# Editing an antibody Fv against a Bacteroidota RNA-binding protein

The target is an RNA-binding protein from Bacteroidota, possibly a single domain of it: MSDQYYRFNKDNVRRKTGTISLKEAIDDLLNLYKLRGKYNETYIVAYWEKIMGKPIASRTSKIYVSEGKLFIQIDSAPLRSELLMAKNKIIQLINQEIGEEMIREVIFI

The starting Fv, numbered sequentially along each chain, is: VH: QVQLQQWGAGLLKPSETLSLTCAVYGGSVRGAYLSWIRQPPGKGLEWIGEIYNGGITNYNPSLKSRVTMSVDTSKNQFSLKVSSVTAADTAVYFCARWEKYYPETDVWGKGTTVTVSS VL: QSVLTQPPSASGTPGQRVSISCSGSSSLAEYYYVWWYQQLPGTAPKLLIFENDERPSGVPDRFSGSKSGTSASLAISGLRSEDEADYYCAARLSFLLSWVFGTGTKVTVL

Modelled complex:
Amino acid sequence: MSDQYYRFNKDNVRRKTGTISLKEAIDDLLNLYKLRGKYNETYIVAYWEKIMGKPIASRTSKIYVSEGKLFIQIDSAPLRSELLMAKNKIIQLINQEIGEEMIREVIFI
Amino acid sequence: QVQLQQWGAGLLKPSETLSLTCAVYGGSVRGAYLSWIRQPPGKGLEWIGEIYNGGITNYNPSLKSRVTMSVDTSKNQFSLKVSSVTAADTAVYFCARWEKYYPETDVWGKGTTVTVSS
Amino acid sequence: QSVLTQPPSASGTPGQRVSISCSGSSSLAEYYYVWWYQQLPGTAPKLLIFENDERPSGVPDRFSGSKSGTSASLAISGLRSEDEADYYCAARLSFLLSWVFGTGTKVTVL
């Protein structure tokens, strides 16, 4: 009998020998969230620190997605100004990590 | 272990285009930051630029107008071009690679000496 | 362009502790991670410390890093003759912009 049924129907798909890349883990979470409806917003929030790094994430007081717009509140004026200048790169990076064009605009609140 | 091997022409005349190539062994050009750094004789390190996953590039602003980086995924290689060289571009040029989420994977090539004659 | 300033030189005798500072002029310097590189004569730089204080496998624990505010430090305890090299700090000024290297410090073992 094939192990394919096992992988399709269970969360117990066996991990490779201790070496799951971050990309593979992200892809698995993406598939889970798509099956469970609208978890894409939660995915972006959870991966904000991974994508942008701890220094930026620790200064992010609010972050959420609405209708293709990413809303970000940064509690450091110098850091906010730097990120404003990089809006298009932020969009490109996030959409690349998601694997689809989900975010079309970044808004600092 | 990931290793980098780099090559290119080491002697140029002013106004020529510098062209260097770096091959990646034991790892992939995908999912990694691929960088070029140079060091003029007796001086410090200067970051030239980087390219990431599908062509997101960042270049040193002082060099941006003259620099182009590219990736050949089929050959597992990445390249640097610097146009309109002058004597100020004389340096040892290093390629470097690290995985975005694993900075400890940082690895450098051995360097290529480039001399721009007068 | 932002500058990471290091002392041009530092020295010590075998067994001593040597510290190298790295200071950023930008108000953003407190928000990014600092990396440290060792460059032995005639070789490519090698990573010693990443993300302020993390040590890659194979780097001796006598190398340590720290950061407070806009200033970072590399310490070499139990100084050995093989530590005679140039040392560079490096930081990313913004996640999506440019890296900058420090001015470099030549360490001499007396």

All structures and binding effects described here come from computer modelling rather than measurement.

## 1. Light-chain S27I+Y31V

Light-chain S27I+Y31V is predicted to impair binding, so the starting design remains the parent sequence. In CDR-L1, S27 only grazes target P78, whereas Y31 lies against target R59 and S76 and hydrogen-bonds to the serine. Valine has neither ring nor hydroxyl, making that edit the likelier cause, but the mutant cannot be placed reliably on the target.

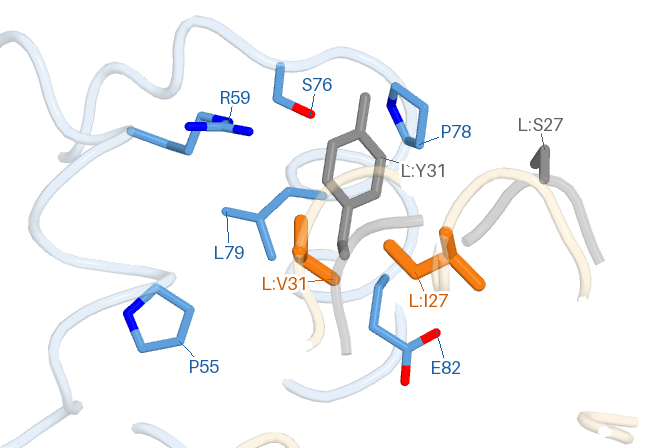
Light-chain S27I+Y31V, with old side chains in gray and new ones in orange, is shown near target R59, S76 and P78 in blue. Here and below, any dashes link polar atoms that lie close in one sampled model; only those that persist from model to model count as bonds in the text.

## 2. Heavy-chain Y102W + light-chain Y33R

Heavy-chain Y102W + light-chain Y33R is expected to leave affinity about unchanged and is not kept. Neither ring at heavy-chain 102 in CDR-H3 engages the target steadily. In CDR-L1, arginine rests on target P55 as tyrosine did, suggesting that this contact does not require an aromatic side chain.

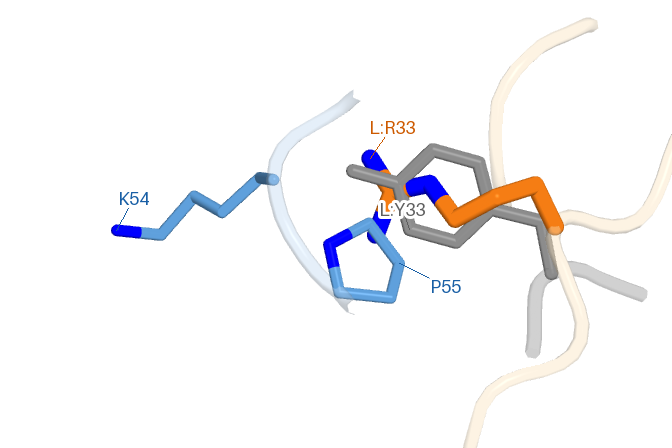
Light-chain Y33R is shown with target K54 and P55.

## 3. Heavy-chain Y101V + light-chain Y31H

The heavy-chain Y101V + light-chain Y31H mutant is expected to be a weaker binder and is discarded. In the parent sequence, heavy-chain Y101 leans on target K50 and hydrogen-bonds to target E97, while light-chain Y31 holds target R59 and S76. Disturbing both tyrosines plausibly loosens both chains, though without a trustworthy pose the new contacts are unknown.

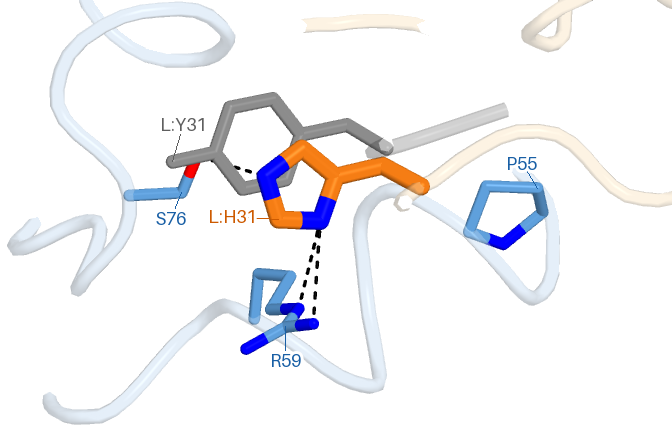
Light-chain Y31H is shown with target P55, R59 and S76.

## 4. Light-chain Y32M+L97F

Light-chain Y32M+L97F is predicted to improve binding, and this mutant becomes the parent sequence. Position 32 in CDR-L1 has no lasting target contact before or after. In CDR-L3, L97 reached only target E82, but phenylalanine extends along that helix to L83 and A86. The broader ring probably covers more nonpolar surface, although the two edits are not tested separately.

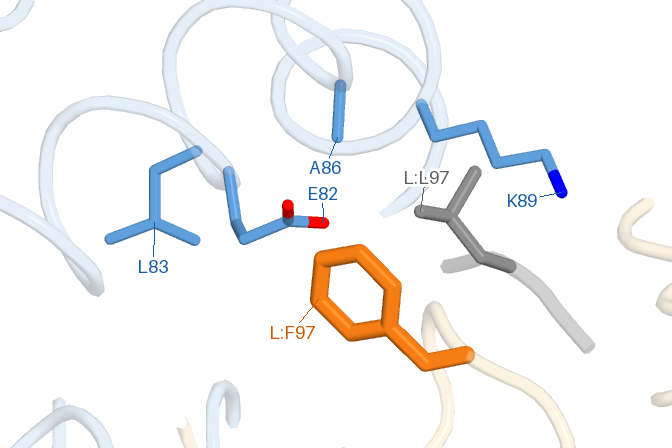
Light-chain L97F is shown with target E82, L83, A86 and K89.

## 5. Heavy-chain Y101H + light-chain F97N

Heavy-chain Y101H + light-chain F97N is expected to reduce affinity, so the parent sequence stands. Histidine preserves the tyrosine's contact with target K50 and its hydrogen bond to target E97. The small, polar asparagine, however, leaves target E82, L83 and A86 and merely skims target K89 and L93. The Fv shifts, and heavy-chain N58 loses its hydrogen bond to target K89. A new salt bridge from light-chain E30 to target R59 apparently cannot make up for these losses.

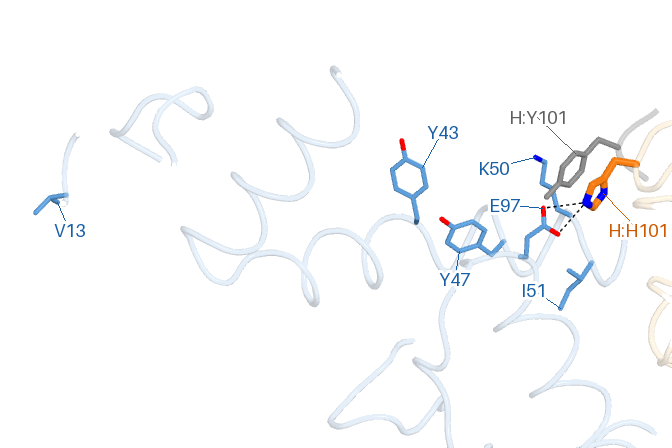
Heavy-chain Y101H is shown with target Y47, K50, I51 and E97.

## 6. Light-chain Y33E+F95V

With light-chain Y33E+F95V, the Fv is expected to be a stronger binder, and both edits are carried forward. Glutamate keeps the contact with target P55 but gives up the tyrosine's contact with target K54. In CDR-L3, F95 sat against target I51, M52 and L93, whereas valine only brushes I51 and L93. These local losses do not explain the gain. Less bulk may let neighbouring residues settle, since light-chain Y31 now reaches target L79.

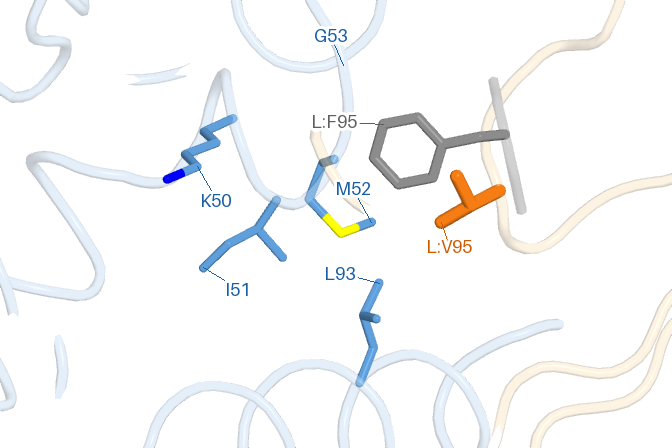
Light-chain F95V is shown with target I51, M52 and L93.

## 7. Heavy-chain N53T + light-chain S94I

Heavy-chain N53T + light-chain S94I is predicted to impair binding and is dropped. In CDR-H2, threonine turns a glancing contact with target Q96 into a backbone hydrogen bond. In CDR-L3, isoleucine trades the serine's hydrogen bond to the target M52 backbone for contact with target I56. The pose moves, separating light-chain L93 from target L79 and E82, and light-chain L96 from target M52. That rearrangement may cost more than the new contacts return.

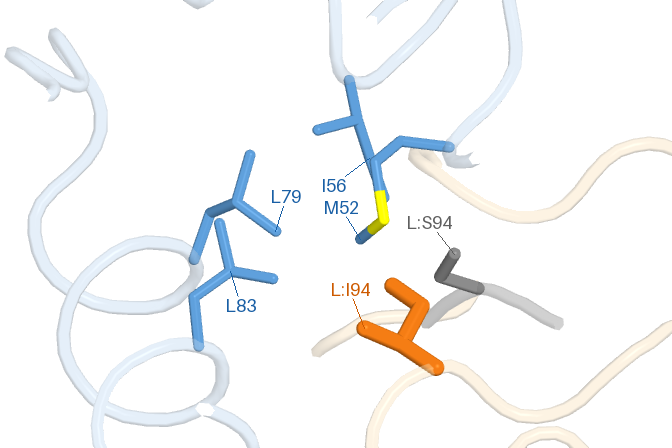
Light-chain S94I is shown with target M52, I56, L79 and L83.

## 8. Heavy-chain Y102H + light-chain E33M

Heavy-chain Y102H + light-chain E33M is expected to enhance affinity and gives the new parent sequence. Heavy-chain Y102 had come to lie against target R15 and K16, while histidine has no stable partner. Methionine, like glutamate, touches target P55, and its uncharged side chain may suit the proline ring better. The pose also shifts and sheds some light-chain contacts, so the contacts alone do not account for the result.

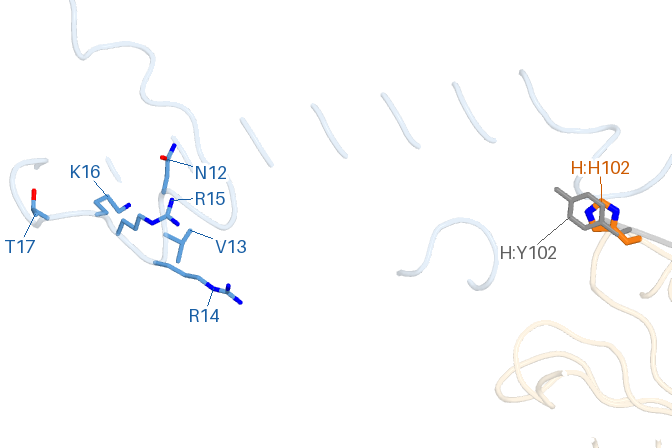
Heavy-chain Y102H is shown with target R14, R15 and K16.

## 9. Heavy-chain Y33F + light-chain L93D

The heavy-chain Y33F + light-chain L93D mutant is expected to be a much weaker binder and is set aside. In CDR-H1, phenylalanine loses only the tyrosine's faint contact with target L93 and Q96. In CDR-L3, aspartate abandons the leucine's hydrophobic contact with target L79, and the Fv repositions. A carboxylate is costly to bury beside nonpolar surface, which makes the light-chain edit the more plausible cause.

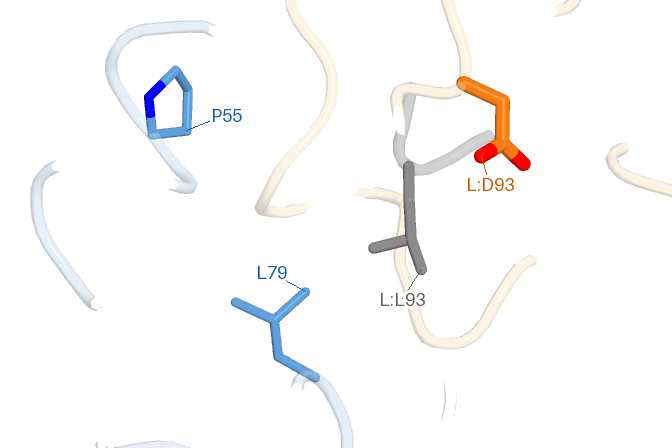
Light-chain L93D is shown with target P55 and L79.

## 10. Light-chain L28Y+Y31H

Light-chain L28Y+Y31H is expected to reduce affinity, and neither edit is retained. In CDR-L1, L28 spans target P78 and E82, but tyrosine keeps only E82. Histidine at light-chain 31 still meets target R59 and hydrogen-bonds to target S76, yet no longer packs against that serine. A poorer fit along this stretch may outweigh the contacts that the heavy chain gains with target Q96.

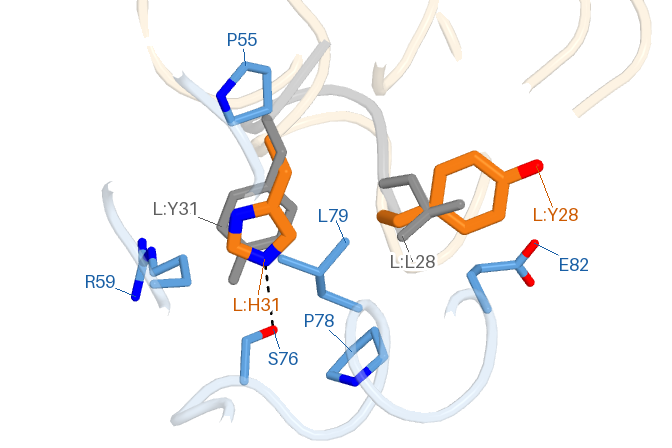
Light-chain L28Y+Y31H is shown with target R59, S76, P78 and E82.

## 11. Heavy-chain K100T + light-chain M33Y

Heavy-chain K100T + light-chain M33Y is predicted to impair binding severely, leaving the parent sequence in place. K100 in CDR-H3 forms a salt bridge with target E97, which the short, neutral threonine cannot replace. The restored light-chain tyrosine keeps target P55 and adds packing and a backbone hydrogen bond at target K54. The lost charge pair is the simplest explanation, though the tyrosine's bulk could contribute.

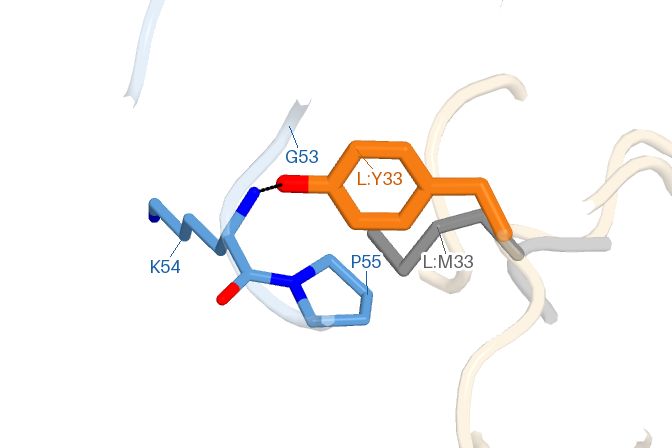
Light-chain M33Y is shown with target G53, K54 and P55.

## 12. Heavy-chain G55M + light-chain S94R

Heavy-chain G55M + light-chain S94R is expected to reduce affinity sharply and is rejected. In CDR-H2, the glycine's backbone hydrogen bond to target Q92 gives way to methionine lying on target Q96. Light-chain S94 sat loosely by target M52 and I56, whereas arginine pairs with target E82. The pose changes, and light-chain L93 and V95 lose target L79 and L93, respectively. One or both edited sites probably lack room for a long side chain.

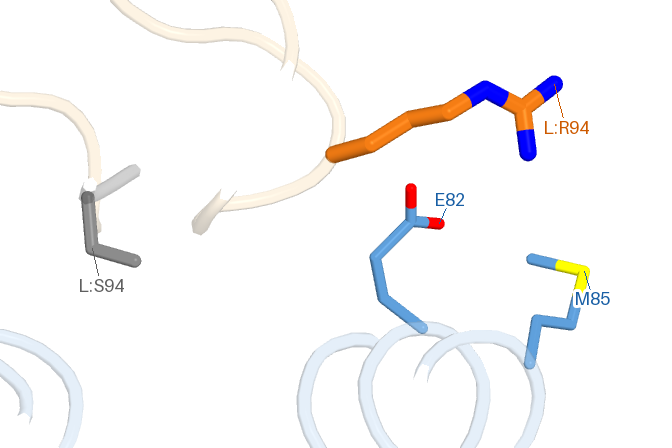
Light-chain S94R is shown with target E82 and M85, with the old binder superimposed on the new pose.

## 13. Heavy-chain N58S + light-chain L28Y

With heavy-chain N58S + light-chain L28Y, the Fv is expected to be a weaker binder, so the edits are not adopted. Serine in CDR-H2 maintains the asparagine's hydrogen bond to target K89. Tyrosine again holds target E82 but loses the leucine's contact with target P78. The repetition suggests that leucine fits this helix better, although L28Y has a companion edit each time.

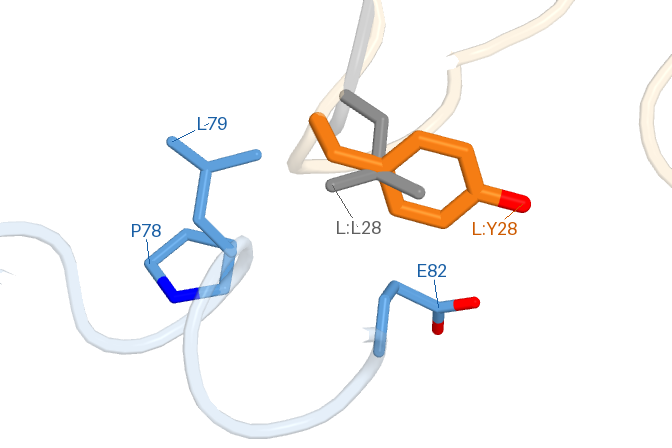
Light-chain L28Y is shown with target P78, L79 and E82.

## 14. Heavy-chain Y52E + light-chain V95Y

Heavy-chain Y52E + light-chain V95Y is predicted to impair binding and is not carried forward. In CDR-H2, glutamate replaces ring packing against target Q96 with a hydrogen bond. Light-chain V95 contacts target L93 in the parent sequence, while tyrosine only grazes target K50 and I51. Either loss of packing could matter, and the result is consistent with light-chain 95 preferring a compact residue.

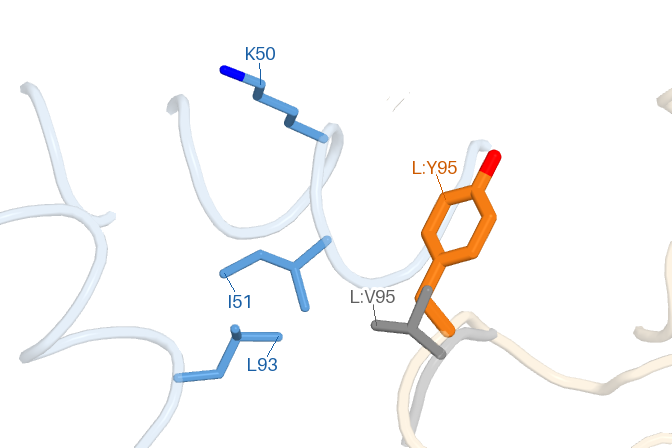
Light-chain V95Y is shown with target K50, I51 and L93.

## 15. Light-chain Y31E+S94P

The light-chain Y31E+S94P mutant is expected to be a far weaker binder and is discarded. No dependable pose emerges, so any explanation is tentative. Glutamate might seem a match for target R59, but it removes the ring that lay against target R59 and S76. Proline, replacing the serine near target M52 and I56, restricts the backbone and may distort CDR-L3.

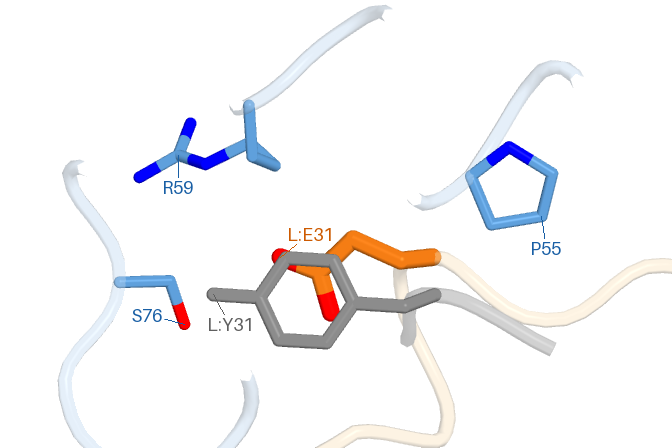
Light-chain Y31E is shown with target P55, R59 and S76, with the mutant superimposed on the earlier design's pose.

## 16. Heavy-chain I56Y+N58W

Heavy-chain I56Y+N58W is expected to reduce affinity, and the parent sequence is unchanged. In CDR-H2, I56 touched only target L93. Tyrosine also covers target K89 and Q92 and hydrogen-bonds to target Q92 and the target L93 backbone. Tryptophan lies against target K89 but forfeits the asparagine's hydrogen bond. Heavy-chain Y101 and light-chain V95 lose their packing against target E97 and L93, respectively, so the added bulk may compromise the wider fit.

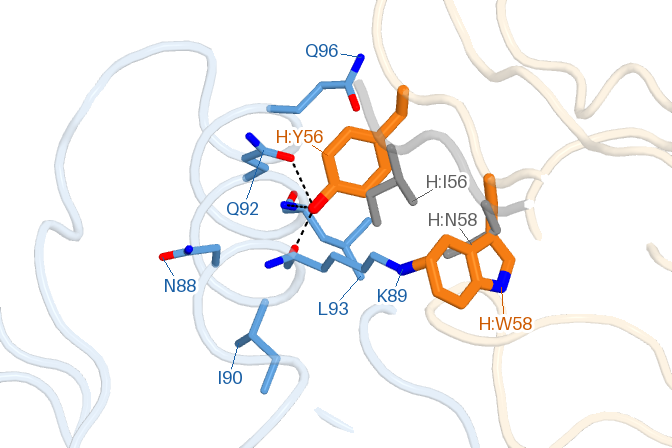
Heavy-chain I56Y+N58W is shown with target K89, Q92, L93 and Q96.

## What the predictions favor

The best design is mutant 8, carrying heavy-chain Y102H and light-chain Y32M+Y33M+F95V+L97F relative to the start. It is predicted to bind far better than the starting Fv, with moderate confidence in the modelled interface.

Its sequence is: VH: QVQLQQWGAGLLKPSETLSLTCAVYGGSVRGAYLSWIRQPPGKGLEWIGEIYNGGITNYNPSLKSRVTMSVDTSKNQFSLKVSSVTAADTAVYFCARWEKYHPETDVWGKGTTVTVSS VL: QSVLTQPPSASGTPGQRVSISCSGSSSLAEYMMVWWYQQLPGTAPKLLIFENDERPSGVPDRFSGSKSGTSASLAISGLRSEDEADYYCAARLSVLFSWVFGTGTKVTVL

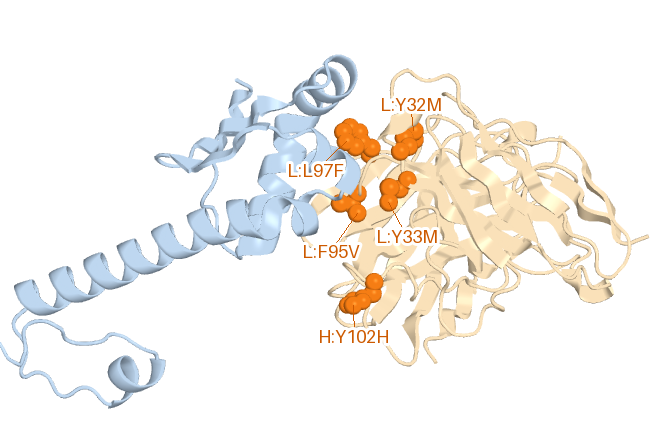
The final complex is shown with the target in pale blue, the binder in pale orange and the side chains that differ from the start as orange spheres.

Because all edits came in pairs, preferences at single positions are inferences. On this mostly helical site, the predictions favor a hydrophobic CDR-L3. Light-chain F97 covers target E82, L83 and A86, and light-chain L96 sits among target M52, K89, I90 and L93. Light-chain L93 meets target L79, and the compact light-chain V95 meets target L93. In CDR-L1, they favor leucine at 28 for target P78, tyrosine at 31 for target R59 and S76, and methionine at the more tolerant position 33 for target P55.

The heavy chain supplies most of the polar anchors: K100 and Y101 to target E97, N58 to target K89, and the G55 backbone to target Q92. Heavy-chain Y52 and I56 add packing against target Q96 and L93.

The predictions argue against replacing light-chain Y31 or heavy-chain K100, placing polar residues at light-chain 93 or 97, and introducing bulk or proline at light-chain 94. Larger side chains at heavy-chain 55, 56 and 58 also appear unfavorable, and new local contacts seem worth having only when the rest of the interface can accommodate them.